The target is tRNA pseudouridine synthase A from Gemmatimonadota.

Target sequence: MAERTLQLVLHYDGSAFAGWQVQPGQRTVQGELERVLGGLCAAPVRVTGAGRTDAGVHARGQAAGITVPAHWTAEKMRRVLNDKLGGDVWVAAAFEMQPQFHARFSATGRRYSYTVGLDAGAASPFRRRWELPWDRDLDRELLAWCAERLMGRHAFYGFAVRGTAPETDDHVCEVRLARWRAVTHDDVRQLVFDVAANRFLHHMVRFLVGTMLAVASGARPKEDFPALLTAAANDEVAPPAPPAGLCLEQVDYPPDLYLEPPTV

Starting nanobody, numbered sequentially along the chain: EVQLVESGGGQVETGGSLRLSCQASGSTSSIYNMAWFRQRPGKEREFVATINLVDDDITYGSSVKGRFTISRDNAKSTVYLQMNSLKPEDTAVYYCYAQTGTSRSWGQGTQVTVSS

Predicted starting complex, target first:
């Protein structure tokens, strides 16, 4: 039977999930998608993610790949999935892809944001779900200093969970964007870290943020940050920042992997 | 919503040059990738060049490598295609393309005709 390869662009509130990756006895984003798709297609459907987000980590642009019977157009699948999924996972868009498309291996880049709330209201249950409340001073020049040093190619052994990658993995990631920006509106004050790279290692963004916050708050000397960028292991990294502030924003793919939808 | 407007097409002799422009408007901050495609007479639309707007990574189609150059103006949400050493087989409608995380947009196209 003819098949169709689709990319799904996902939003999810990560709060109630034990992460992306299926685990026995745990509610996961991959697990919920596979359950619903299996019912819709009356056969198991494997869902491949572009990145494995940790427990409690959110997404506004996770990409997932599926192969389904050809009668499932991208728009039909998007609509029917949204009708069947719970309120914490949403298909924002769907695209028909070339048969060789792979959600993880075809990706050329990923972008994350991490939000730190600086005003007293950040502690509200309506805000701390999406951001890290921070009630201490932060040296913003030190945050920028750390972010500048992230640019380019590094072996990120110092900022990765030990033993989660193959031993042949050189841990090299190419960071293409790293910046802290201030957000102010009404009484809300936040700092947002934006980071983009060709790939990321397990817990990497949360380790980066955790260490930058430790430096910028005076808990660690600034020289610790570049030292960790050259470290052979993660023995000295600060604890990872909490997952609630982290959101996978976007996954990039080459334009020629997308099939043209019918015009009009 | 992203709108794309191409300009710079026209007629040129073999060996000549043209520069195409594409200006993006609307929700341009979400665009991460811009590209040029073309459709030659009787052929399917084919890839010409792409530029990643986050890191300026560039890829060319094999038939234009070495003769065409894609570039951008950082301040104006504009990309360019400099076409040198033009051949009759470069005759096509050239389309600008923009990609966000959730959408793909196409321009109306601009005709390039290379006469012998």

All structures and effects on binding are computed, not measured, and may be mistaken.

The first mutant is T50N+R104E. The nanobody's Thr50 (CDR2) rests on target Pro255, while its Arg104 (CDR3) packs against Tyr258, hydrogen-bonds to the Leu259 backbone and forms a salt bridge with Glu260. The mutant is expected to be a weaker binder and is dropped. It has no reliable pose. Placing a carboxylate near Glu260 could turn attraction into repulsion, but this pair alone cannot separate the two effects.

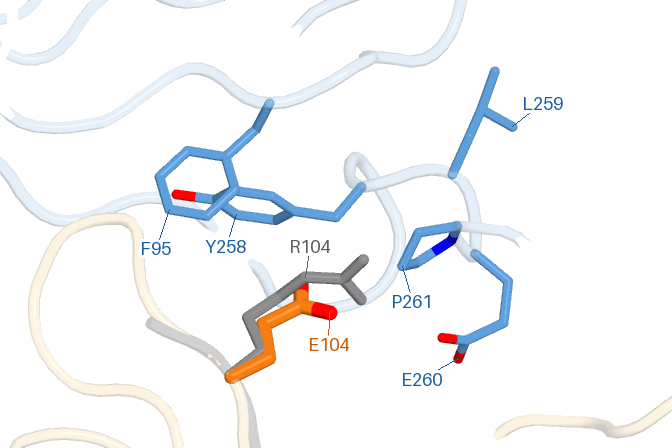
R104E overlaid on the earlier pose near target Tyr258, Leu259 and Glu260, with the old side chain gray, the new one orange and target residues blue. The close-ups each come from a single predicted structure, whose polar contacts are dashed; the discussion ignores those that don't recur across predictions.

In Y32K+S103G, the outgoing Tyr32 (CDR1) lies against target Gln250 and Asp252 and hydrogen-bonds to the Tyr253 backbone, while Ser103 (CDR3) only grazes Phe95. The pair ranks lower than the starting design, and its placement is uncertain. Loss of the aromatic surface or a floppier CDR3 could be responsible.

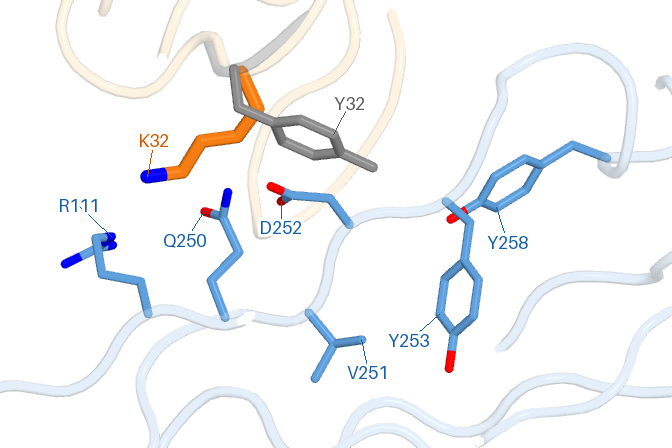
Y32K overlaid on the earlier pose near target Gln250, Asp252 and Tyr253.

V54I lengthens a CDR2 side chain that brushes target Arg176 and Leu177. Predicted affinity is essentially unchanged, so valine stays. Ile54 does pack against Arg176, but the extra methylene apparently adds little.

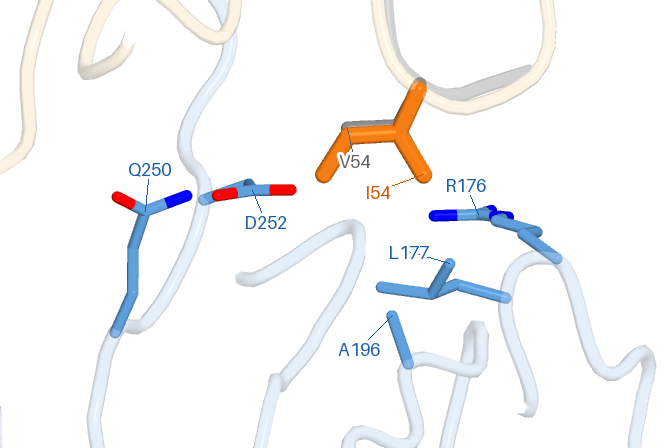
V54I beside target Arg176 and Leu177.

N33D+Y97L alters Asn33 (CDR1) and Tyr97 (CDR3), both of which lean on target Pro255. This mutant is less likely to bind, by the model, and yields no dependable pose. A new negative charge and a lost ring arrive together, so neither can be singled out.

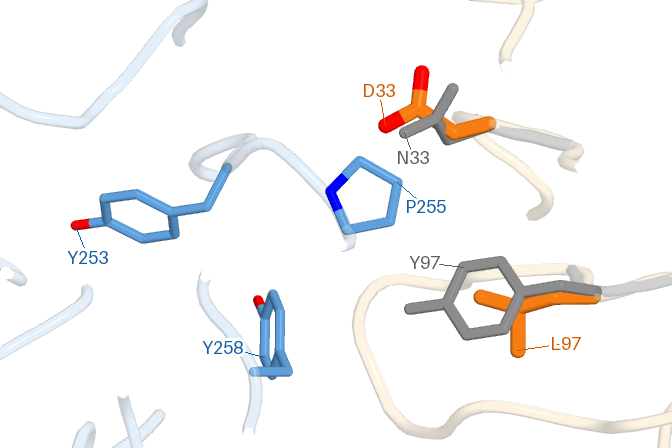
N33D+Y97L overlaid on the earlier pose near target Tyr253, Pro255 and Tyr258.

T50N alone swaps the threonine on target Pro255 for an amide. It outperforms the starting design in silico and becomes the current lead. Asn50 keeps the proline contact, and the nanobody's Asn33 and Gln99 both gain hydrogen bonds to the target's Tyr253 backbone. The benefit may therefore be indirect, through better seating of nearby residues. It also points to R104E as the liability in the first mutant.

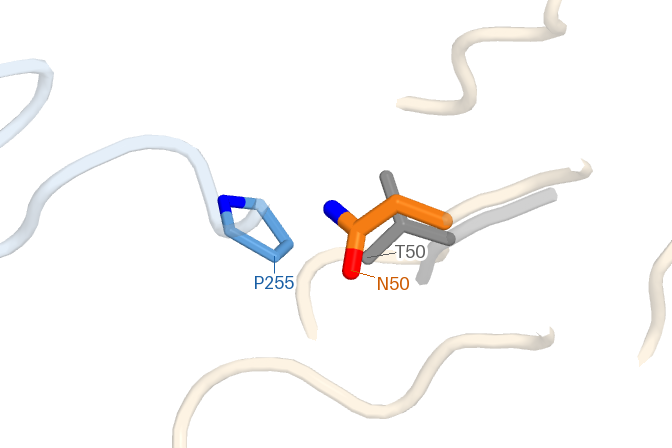
T50N beside target Pro255.

R104K keeps the charge of an arginine that, in the current lead, packs on target Phe95 and Tyr258, bonds to the Leu259 backbone and pairs with Glu260. The mutation is expected to reduce affinity sharply, and no convincing pose emerges. Positive charge seems insufficient here: lysine lacks the flat guanidinium group that can pack against rings while donating several hydrogen bonds.

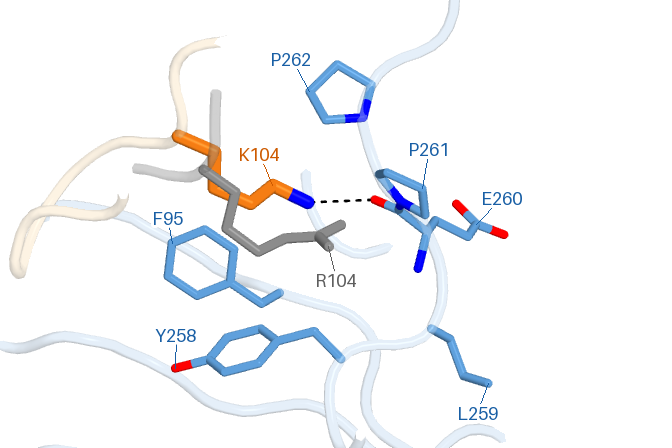
R104K among target Phe95, Tyr258, Leu259 and Glu260.

Y97P replaces the tyrosine lying against target Pro255. The mutant ranks far lower and cannot be placed with confidence. Proline has no backbone NH and restricts the chain, so it may distort the strand leading into CDR3.

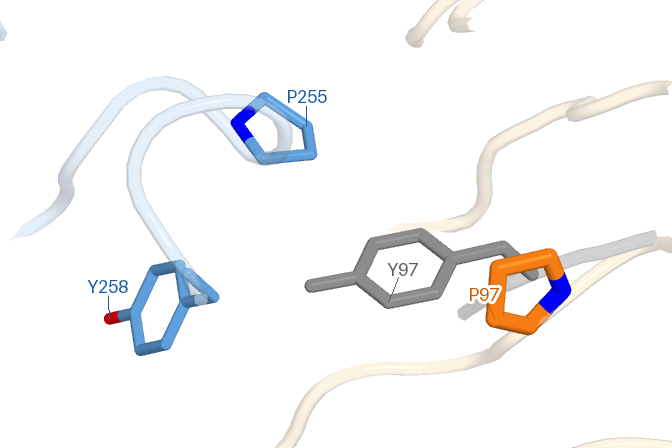
Y97P near target Pro255 and Tyr258.

T102S removes a methyl group from a CDR3 residue in light contact with target Val9, Ala92, Ala93 and Phe95. The result is expected to be a much weaker binder, with no well-defined pose. Such faint contacts do not readily explain so large a drop, although threonine's branching might help shape the loop.

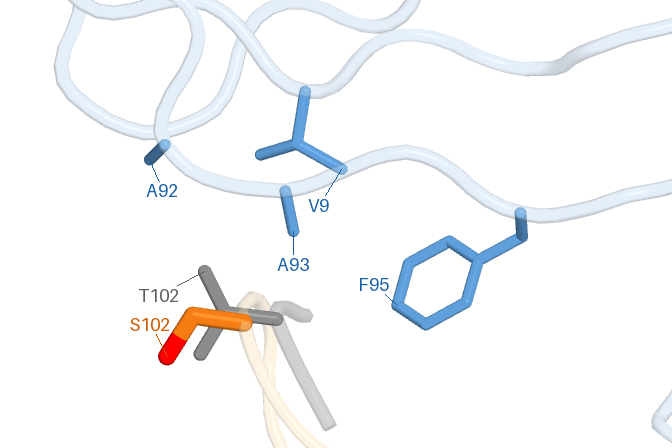
T102S facing target Val9, Ala92, Ala93 and Phe95.

D57F+G101N changes Asp57 (CDR2), which has no consistent target contact, and Gly101 (CDR3), which skims target Val9, Phe95 and Gln250. The pair is expected to enhance affinity greatly and joins T50N in the current lead. Phe57 packs on target Arg176, as suits an aromatic ring beside a cation, while Asn101 lightly touches a patch including Arg60, Glu249 and Gln250.

The pose also shifts. The nanobody's Asn33 now hydrogen-bonds to Asp252, and framework Phe37 and Phe47 gain packing on Asp256 and Pro255, respectively. Tyr32 and Asn33 lose their bonds to the Tyr253 backbone, and Asp55 its salt bridge with target Arg176. The gain may reflect this whole rearrangement and cannot be assigned to either mutation.

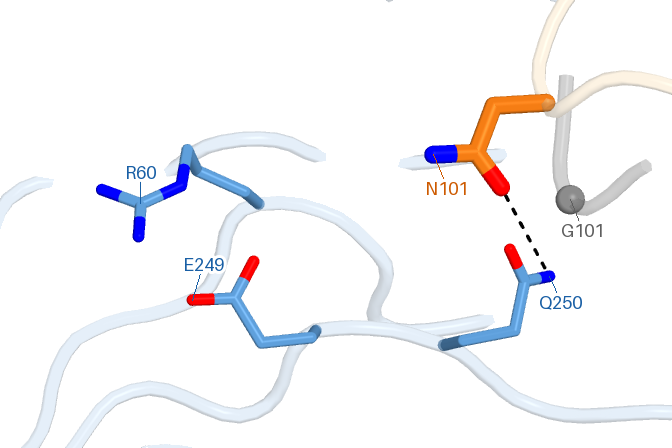
G101N near target Arg60, Glu249 and Gln250.

V54I is tested again, with Val54 now resting on target Arg111. It ranks level with the current lead and is not adopted. Ile54 makes the same contact, suggesting that either branched side chain suffices.

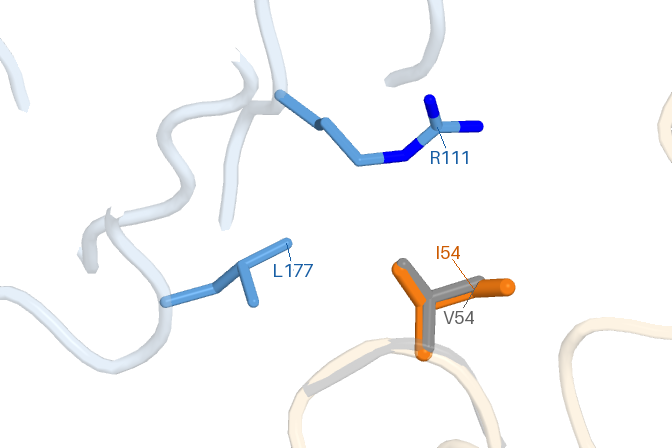
V54I beside target Arg111 and Leu177.

N33D alone alters the asparagine that hydrogen-bonds to target Asp252. By the model, this mutant is far less likely to bind, and its pose is unresolved. Aspartate probably replaces a hydrogen-bond donor with a charge that repels Asp252.

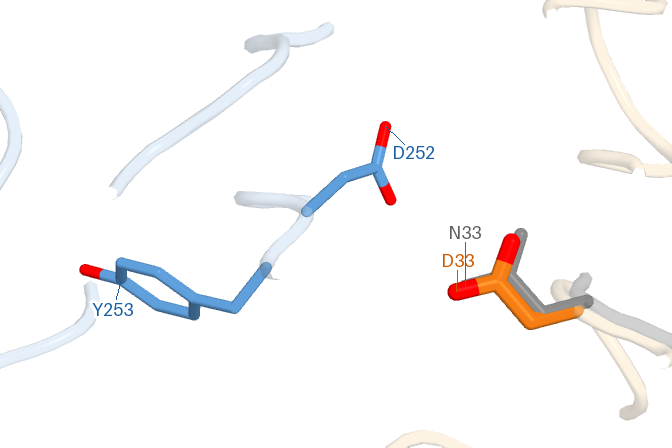
N33D near target Asp252 and Tyr253.

R104K returns in the shifted pose, where Arg104 packs on target Phe95 and Tyr258 and pairs with Glu260. It underperforms by a wide margin in silico. Lys104 retains Phe95 and bonds to the Leu259 backbone, but gives up Tyr258 and the salt bridge, supporting a specific need for arginine.

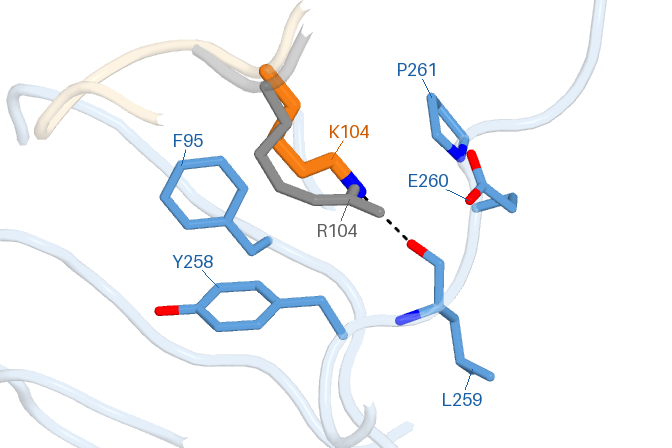
R104K beside target Phe95, Tyr258, Leu259 and Glu260.

Q99F+T102I makes two CDR3 positions more hydrophobic. Gln99 packs against and hydrogen-bonds to target Tyr258, and Thr102 sits on Ala92 and Ala93. A much weaker binder is expected. Both new side chains keep the packing, but Phe99 cannot form the hydrogen bond, and the nanobody's Asp55 moves close to the like-charged target Asp252. Added bulk or lost polarity may be to blame, at either position.

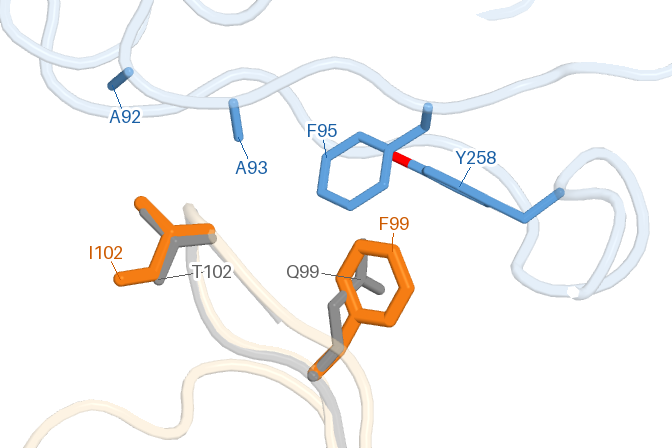
Q99F+T102I near target Ala92, Ala93, Phe95 and Tyr258.

N52Y enlarges a CDR2 residue that hydrogen-bonds to target Asp252. The mutant ranks far below the current lead. Tyr52 packs on Asp252 and bonds to the Tyr253 backbone instead, while the nanobody's Asn33 loses its bond to Asp252 and Thr102 its packing on Ala93. The ring may be too large for a site suited to a compact donor.

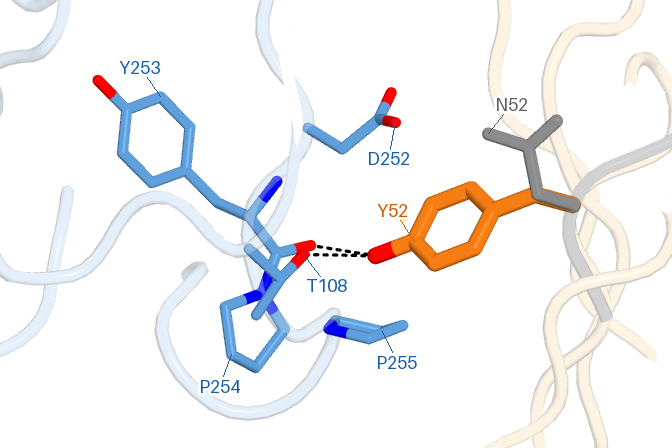
N52Y beside target Asp252, Tyr253 and Pro255.

Y97L alone exchanges the ring on target Pro255 for an aliphatic side chain. It is expected to enhance affinity and is kept. Leu97 only just reaches Pro255, but the nanobody's Arg104 gains a hydrogen bond to that proline's backbone, perhaps because the smaller residue leaves room. The contacts explain the gain only partly, since Asn33 and Gln99 lose their bonds to target Asp252 and Tyr258, and Asp55 approaches Asp252. The earlier decline with N33D+Y97L thus more likely reflects N33D, although the background differed.

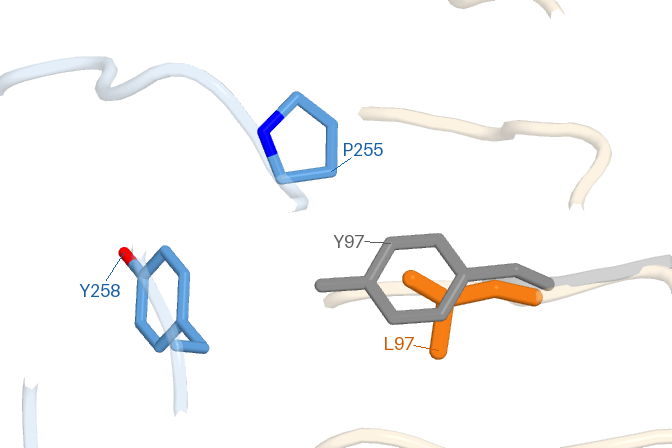
Y97L near target Pro255 and Tyr258.

The best design overall carries T50N+D57F+Y97L+G101N. It has a confidently modelled interface and is expected to be a much stronger binder than the starting nanobody.

Final sequence: EVQLVESGGGQVETGGSLRLSCQASGSTSSIYNMAWFRQRPGKEREFVANINLVDDFITYGSSVKGRFTISRDNAKSTVYLQMNSLKPEDTAVYYCLAQTNTSRSWGQGTQVTVSS

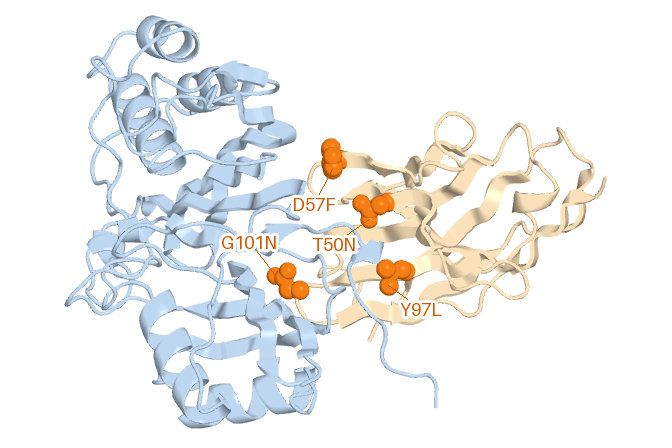
The final complex, with the target pale blue, the nanobody pale orange and side chains that differ from the start as orange spheres.

The predictions favor a binder that covers the target from Gln250 to Glu260. Target Pro255 is surrounded by the nanobody's Ala35, Phe37, Phe47 and Asn50, with leucine preferred to tyrosine at nearby position 97. The acidic residues suit hydrogen-bond donors: a compact Asn52 for Asp252, and Arg104 and Trp106 for Glu260, with the arginine also packing on Phe95 and Tyr258. Tyr32 lies over Gln250 and Asp252, and Thr102 over Ala92 and Ala93. Phe57 on target Arg176 and Asn101, finally bonded to Gln250, are favored as a pair, while position 54 accepts valine or isoleucine.

The model disfavors aspartate at nanobody position 33, lysine and probably glutamate at 104, tyrosine at 52, proline at 97 and serine at 102. Y32K+S103G and Q99F+T102I are also best avoided, although they were tested only as pairs.